# Editing an antibody Fv against a DUF2325 domain-containing protein

The starting design is an antibody Fv: VH: QVQLQESGPGLVAPSQSLSITCTVSGFSLRRSEINWVRQPPGKGLEWLGMITPSGRTYYNSALKSRLSISKDNSKSQVFLKMNSLHTDDTARYYCARSNVLSPNYWGQGTTVTVSS VL: DIVLTQSPASLSASVGETVTITCRASGNIYGDLAWYQQKQGKSPQLLVYYASILEDGVPSRFSGSGSGTQYSLKINSLQPDDFGSYYCQHDSTPPYTFGGGTKLEIK

Its target is a DUF2325 domain-containing protein: MSVVIIGGNDRMISEYKQICKEYQCKAKVFTQMPGNLKGQIGNPDLLVLFTSTVSHKMINSALKEASKKNLSIARCHSASSTALKSILSDHFIVS

Modelled complex:
């Protein structure tokens, strides 16, 4: 299972990856919007947007790209570990 | 080709239970969020609940004690059950799939009348 | 629970007019707002999601805006096909409540 995370706190990248690993997911984390959004997000099983750390224009671009690729996407204003765990629990079963 | 089709009992007596099946096609139910929404005659839309891809459920706070949502991914079916029916539960019941964030594919709905 | 207050409840307008419908949330929903059109006897159809993104196939005379607790749907140059009911819905945190609706009628 693959997860792409856009936004969040730079200092939490390792924690985000560890949380995703608990759900048997490999994570790519971009704490700022990547310059080549189409190429960088690929086709993950879930795209996560932490909206408090990215601009509205970037959020809209990511949502439109996710729609074109028929990706599963979640967004949350909070970028906390609790928010990420809640998102992952809605999409994946812990085994 | 995304399709959702609700199937329900039509007429139900008060105090009995309602069971509605949403049969879906053209997309993966396992990866999808499915919402249940109802609309009483001549009135607005009321969100009832939803089931997440992982099978977690969330419900309308006022109706939570009477509602149960479940699914069978292998059959491409989502189920709504509502207990202890009242005449106020007379409505058209919809299931809907979300695109990115919001329901964009709706079934036609099925009318349920609660009457003696 | 977030309560959405939609106004006006009903509205009469002529073809070619511009109308605005508002949706007020009881708490911050961070742009997590959708707009739906429902014609008599039909299922709702999504118009706008995330406050301002038009669903594919929706005419550009529809536009959504807002942030925080205040959101609007604007319809420029009304067409005969635009008459019907309009609903807002938030999808910030469950429960994903709807507004009370706005009925748009031909004058």

Every structure and outcome here is a computational prediction, and none comes from an assay. Residues are numbered sequentially along each chain, not by an antibody scheme.

The heavy-chain CDR-H2 loop gathers around target D90 and its neighbours, while heavy-chain V100 and L101 of CDR-H3 lie across target L63, S67, I73 and R75. Light-chain D32 and D91 form salt bridges with target R75, and light-chain Y50 and I53 rest on the target helix running through I59 to K64. This design begins as the current lead.

## Design 1: heavy-chain S54N, light-chain D91Y

Q: What happens with heavy-chain S54N and light-chain D91Y?

A: Predicted binding is far weaker. In CDR-H2, the serine hydrogen-bonds to the backbone of target S89 and D90. Asparagine keeps the bond to S89 but loses the side-chain bond to D90 and contact with target H91 and F92. In CDR-L3, tyrosine lies against target R75 without a salt bridge. Either edit could be responsible.

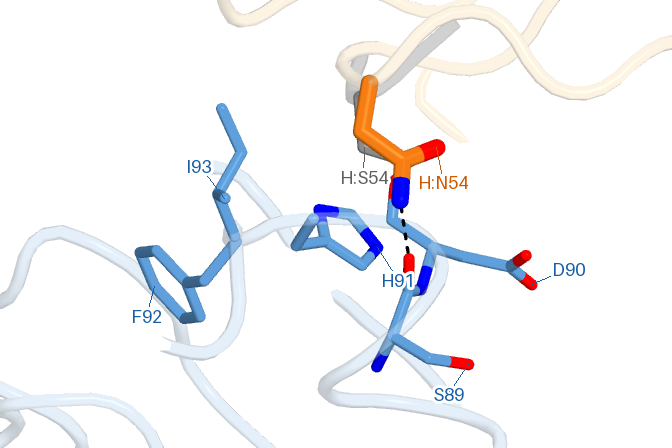
Heavy-chain S54N beside target S89 to I93, with the old side chain gray, the new one orange and target residues blue. Throughout, dashed lines are the polar contacts of just the one model drawn; some don't hold up in repeat predictions, and the text doesn't count them.

## Design 2: heavy-chain S54N/L101W, light-chain S52L

Q: How does heavy-chain S54N/L101W fare with light-chain S52L?

A: The calculation strongly disfavors it and finds no reliable binding arrangement. Heavy-chain L101 normally sits against target L63 and R75, where tryptophan may be too bulky, though the asparagine is also suspect. Light-chain S52 only grazes target N60.

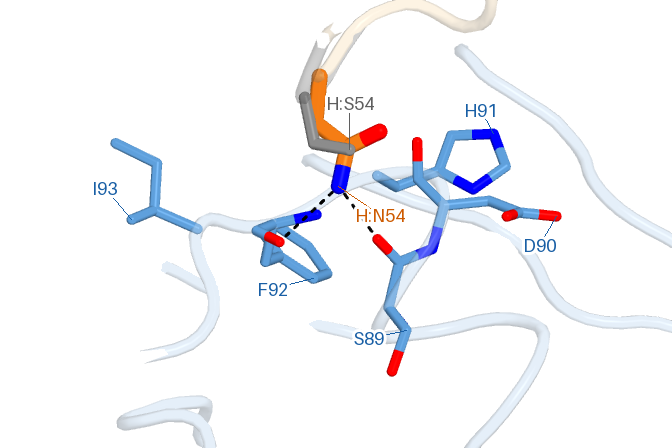
Heavy-chain S54N with target S89, D90, H91 and F92.

## Design 3: heavy-chain P53V, light-chain Y30F

Q: What do heavy-chain P53V and light-chain Y30F do?

A: They are predicted to be tolerated, with little change, and are not carried forward. Valine keeps the proline's contact with target H91 and adds a backbone hydrogen bond to target D90. In CDR-L1, phenylalanine still meets target H77, suggesting that the tyrosine's hydroxyl is dispensable.

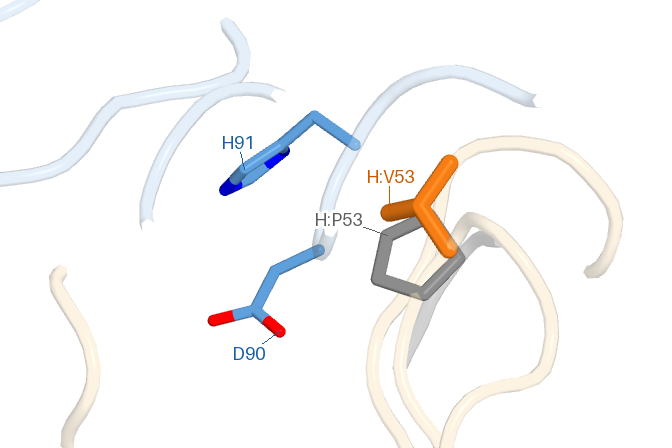
Heavy-chain P53V beside target D90 and H91.

## Design 4: heavy-chain R56K/Y58S, light-chain Y30L

Q: What follows from heavy-chain R56K/Y58S with light-chain Y30L?

A: Predicted affinity is much lower, and the Fv's placement is uncertain. In the current lead, heavy-chain R56 forms a salt bridge with target D90 and heavy-chain Y58 hydrogen-bonds to it. Lysine keeps the charge, but serine is probably too short to reach. Leucine also removes the aromatic ring beside target H77.

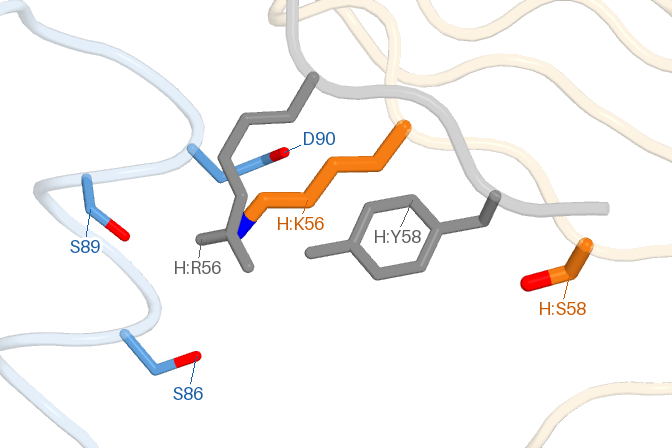
Heavy-chain R56K/Y58S near target S86, S89 and D90.

## Design 5: heavy-chain R31Y/Y58L/R97H

Q: How does heavy-chain R31Y/Y58L/R97H compare with the current lead?

A: It is predicted to be very damaging, leaving no dependable model of the complex. Heavy-chain R31 and R97 merely brush target S72 and N70, respectively. Losing the tyrosine's hydrogen bond to target D90 is a plausible cause, but that edit is not isolated.

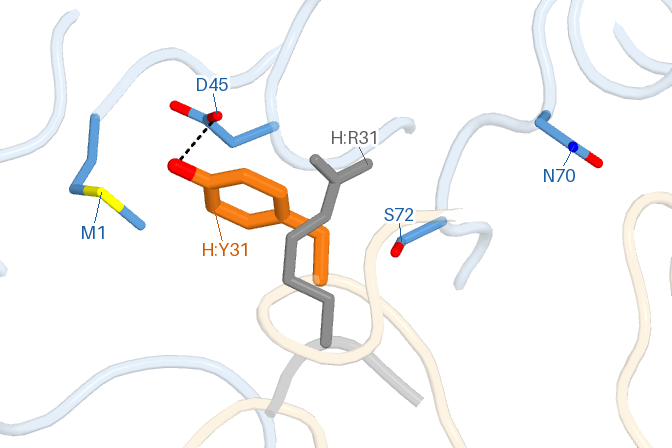
Heavy-chain R31Y near target N70 and S72.

## Design 6: heavy-chain Y58M/L101Q, light-chain I53V

Q: What about heavy-chain Y58M/L101Q with light-chain I53V?

A: Predicted binding is much weaker, and the new contacts cannot be read reliably. Methionine lacks the hydroxyl that reaches target D90, and glutamine would put a polar group beside hydrophobic target L63. Valine shortens a CDR-L2 side chain lying on target N60, L63 and K64. Any of these may contribute.

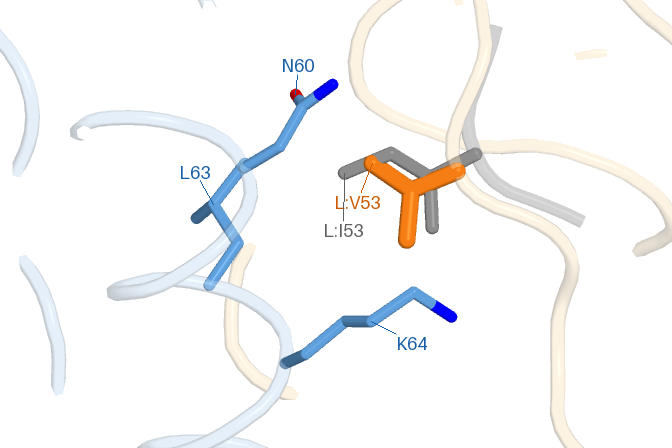
Light-chain I53V beside target N60, L63 and K64.

## Design 7: light-chain Y30N/D32A/Y50M

Q: What is the effect of light-chain Y30N/D32A/Y50M?

A: It is heavily disfavored by the calculation, with no trustworthy placement. Alanine gives up a salt bridge to target R75, while the other edits remove the rings resting on target H77 and on target I59, L63 and R75. The light chain probably loses too much of its hold at once.

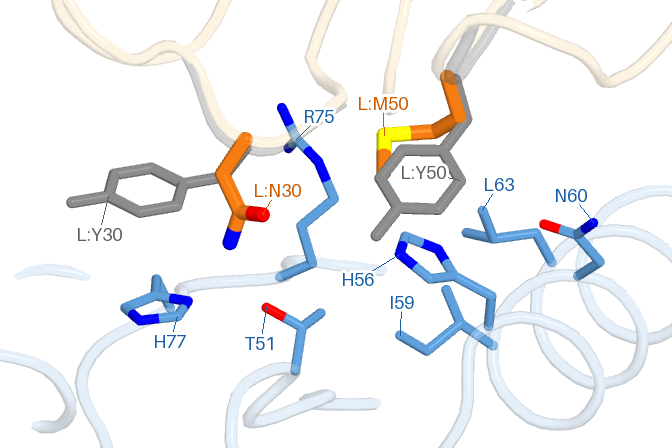
Light-chain Y30N/Y50M, laid onto the earlier design's pose, with target I59, L63, R75 and H77.

## Design 8: heavy-chain P53V/Y58D, light-chain Y50F

Q: Where does heavy-chain P53V/Y58D with light-chain Y50F stand?

A: Its predicted affinity is far lower, and its binding geometry is unresolved. The valine is tolerated in design 3, so suspicion falls on the aspartate, which could repel target D90. Removing the light-chain Y50 hydroxyl may also matter.

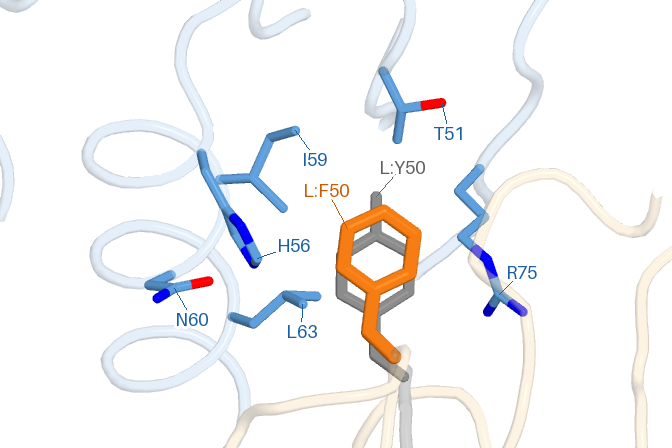
Light-chain Y50F near target I59, L63 and R75.

## Design 9: heavy-chain S54D, light-chain S52T

Q: How do heavy-chain S54D and light-chain S52T turn out?

A: The pair is predicted to be severely damaging, and no convincing complex emerges. Threonine is a mild change at the interface's edge. Aspartate seems the likelier cause, since it cannot donate hydrogen bonds as serine can and would bring negative charge to the backbone oxygens of target S89 and D90.

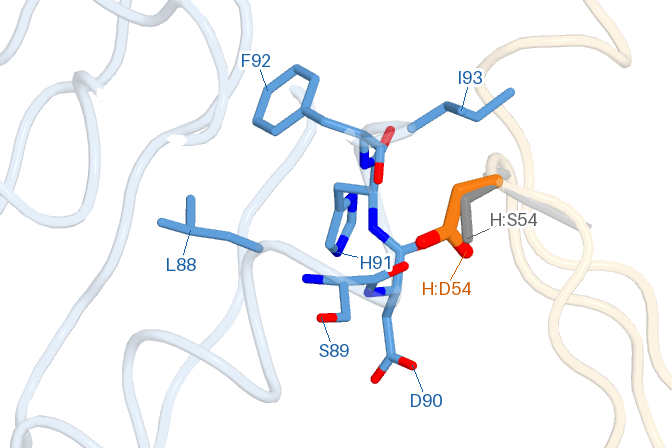
Heavy-chain S54D, laid onto the earlier design's pose, with target L88 to I93.

## Design 10: light-chain G31Y/S52D

Q: What happens with light-chain G31Y/S52D?

A: Predicted binding is stronger, and this design becomes the current lead. The original glycine has no steady contact, and the serine only skims target N60. Now the CDR-L1 tyrosine lies against target H56, and the CDR-L2 aspartate hydrogen-bonds to target H56 and N60. Histidine suits both aromatic and acidic partners, which may explain the gain.

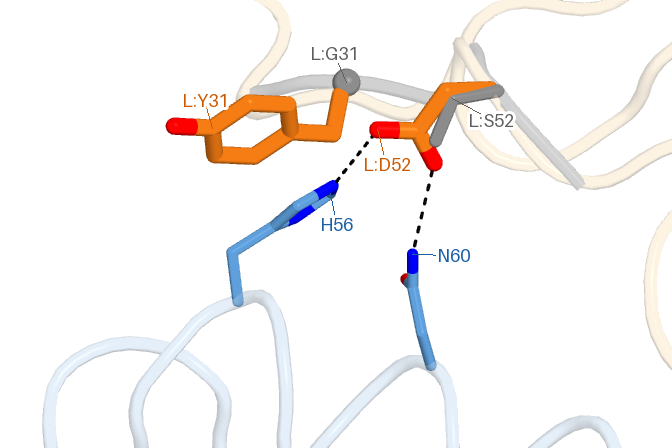
Light-chain G31Y/S52D beside target H56 and N60.

## Design 11: heavy-chain N104D, light-chain Y31G/D52S

Q: How does heavy-chain N104D fare with light-chain Y31G/D52S?

A: Predicted affinity is lower than the current lead's. Reverting the light chain removes the ring contact with target H56 and the hydrogen bonds to target H56 and N60. Heavy-chain position 104 has no steady contact either way, so the reversions are the likelier cause.

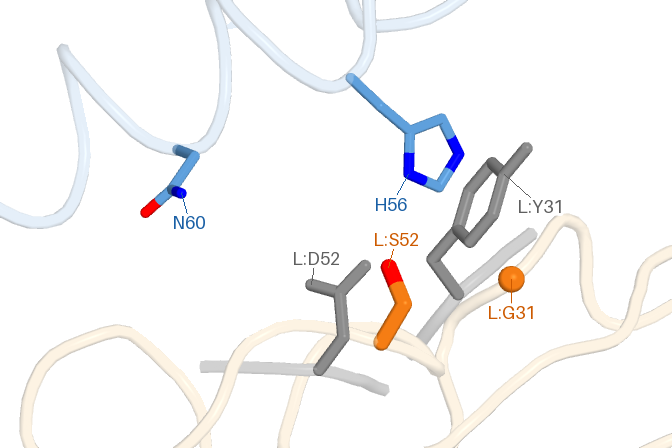
Light-chain Y31G/D52S beside target H56 and N60.

## Design 12: heavy-chain S54Y, light-chain Y30T/Y50Q

Q: What comes of heavy-chain S54Y with light-chain Y30T/Y50Q?

A: The calculation disfavors it by a wide margin and cannot place the Fv reliably. Tyrosine may be too large for the serine's spot against target D90, H91 and F92. The light-chain edits also withdraw aromatic rings from target H77 and from target H56, I59 and L63.

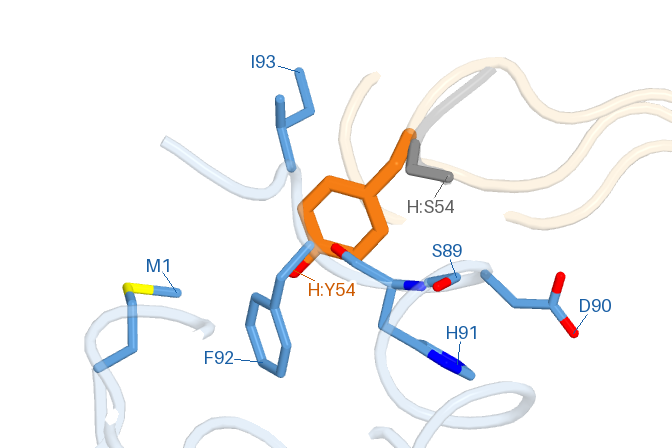
Heavy-chain S54Y, laid onto the earlier design's pose, with target S89 to I93.

## Design 13: heavy-chain S54A/N99H, light-chain D91G

Q: What about heavy-chain S54A/N99H with light-chain D91G?

A: The combination is predicted to be advantageous and becomes the current lead. Alanine loses the serine's side-chain hydrogen bonds but keeps the backbone bond to target D90 and the fit against target H91 and F92, suggesting that small size matters more than the hydroxyl.

Glycine gives up a salt bridge, but the backbones of light-chain G91 and heavy-chain L101 now hydrogen-bond to target R75, perhaps because there is more room. Heavy-chain H99 only brushes target S67 and N70. No single edit can be credited.

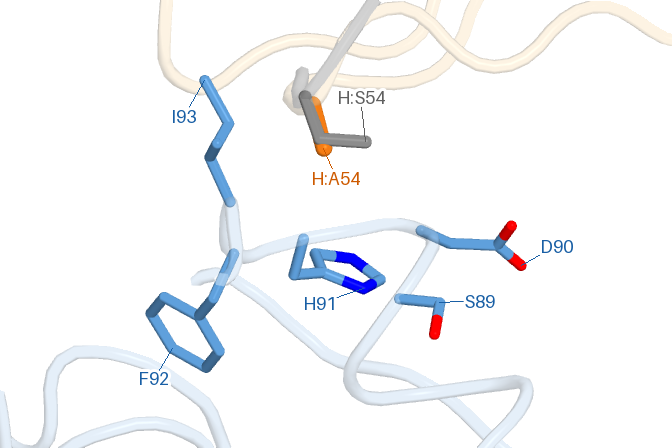
Heavy-chain S54A with target S89, D90, H91 and F92.

## Design 14: heavy-chain R30T/P103M/N104A

Q: What does heavy-chain R30T/P103M/N104A do?

A: Predicted affinity is about the same, so the current lead stays. None of these CDR-H1 and CDR-H3 positions steadily contacts the target before or after, which fits a neutral outcome.

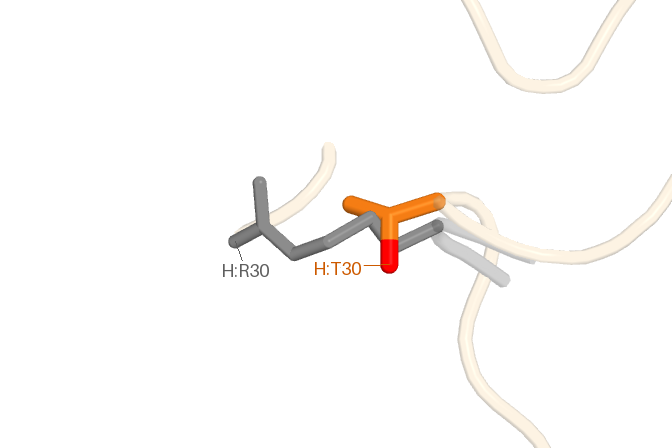
Heavy-chain R30T, with no target residue close enough to be drawn.

## Design 15: light-chain D32P/D52Q/I53A

Q: How does light-chain D32P/D52Q/I53A compare?

A: Predicted binding is weaker. Proline touches target R75 but cannot form the salt bridge, and heavy-chain L101 loses its backbone bond to that arginine. Glutamine keeps the hydrogen bond to target H56 but not to N60, and alanine no longer reaches target N60 or L63. These losses probably add up.

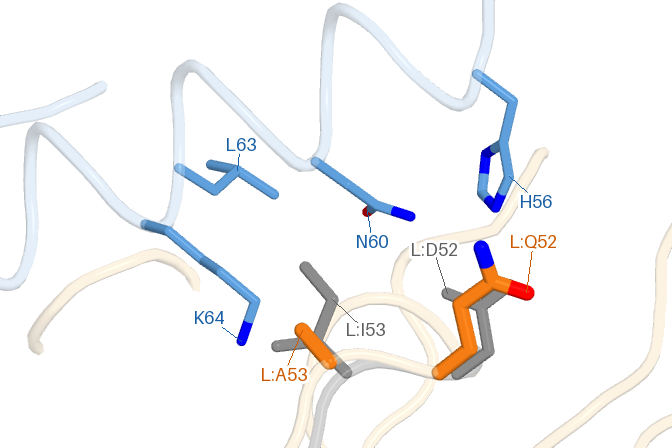
Light-chain D52Q/I53A near target H56, N60, L63 and K64.

## Design 16: heavy-chain R31K, light-chain I53V/S92Y

Q: What follows from heavy-chain R31K with light-chain I53V/S92Y?

A: The edits are predicted to be tolerated, without a clear gain, and are not kept. The lysine and tyrosine only graze target S72 and H77, respectively. Valine retains target N60 but loses target L63. Light-chain Y49 now meets that leucine and heavy-chain H99 hydrogen-bonds to target N70, which may compensate.

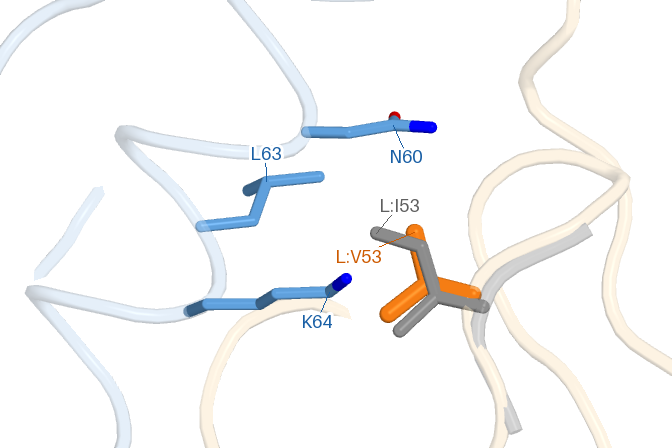
Light-chain I53V beside target N60, L63 and K64.

## The resulting design

Design 13 is the best overall, carrying heavy-chain S54A/N99H and light-chain G31Y/S52D/D91G. The calculation favors it far above the start and models its interface with confidence.

Its sequence is: VH: QVQLQESGPGLVAPSQSLSITCTVSGFSLRRSEINWVRQPPGKGLEWLGMITPAGRTYYNSALKSRLSISKDNSKSQVFLKMNSLHTDDTARYYCARSHVLSPNYWGQGTTVTVSS VL: DIVLTQSPASLSASVGETVTITCRASGNIYYDLAWYQQKQGKSPQLLVYYADILEDGVPSRFSGSGSGTQYSLKINSLQPDDFGSYYCQHGSTPPYTFGGGTKLEIK

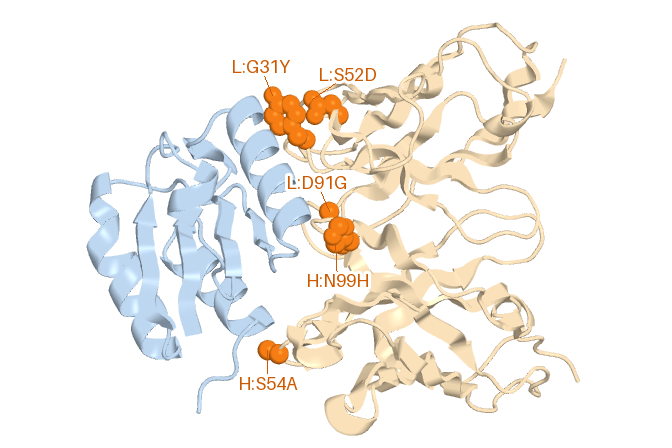
The whole final complex, with the target pale blue, the binder pale orange and side chains that differ from the start as orange spheres.

## What this target wants from a binder

Around target D90, the predictions favor a small residue, alanine or serine, at heavy-chain position 54, with hydrogen bonds from heavy-chain T52 and Y58 and positive charge from heavy-chain R56. At target R75, they favor acidic light-chain D32, hydrophobic heavy-chain L101 and compact light-chain G91, with an aromatic ring at light-chain position 30 for nearby target H77. Along the target helix from H56 to S67, they favor aromatic light-chain Y31 and Y50, hydrogen-bonding light-chain D52, and branched hydrophobic side chains at light-chain position 53 and heavy-chain position 100.

The predictions argue against asparagine, aspartate or tyrosine at heavy-chain position 54, and against replacing heavy-chain Y58 or L101 or light-chain D32 or Y50. Every edit is made alongside others, so these preferences are inferences from combinations.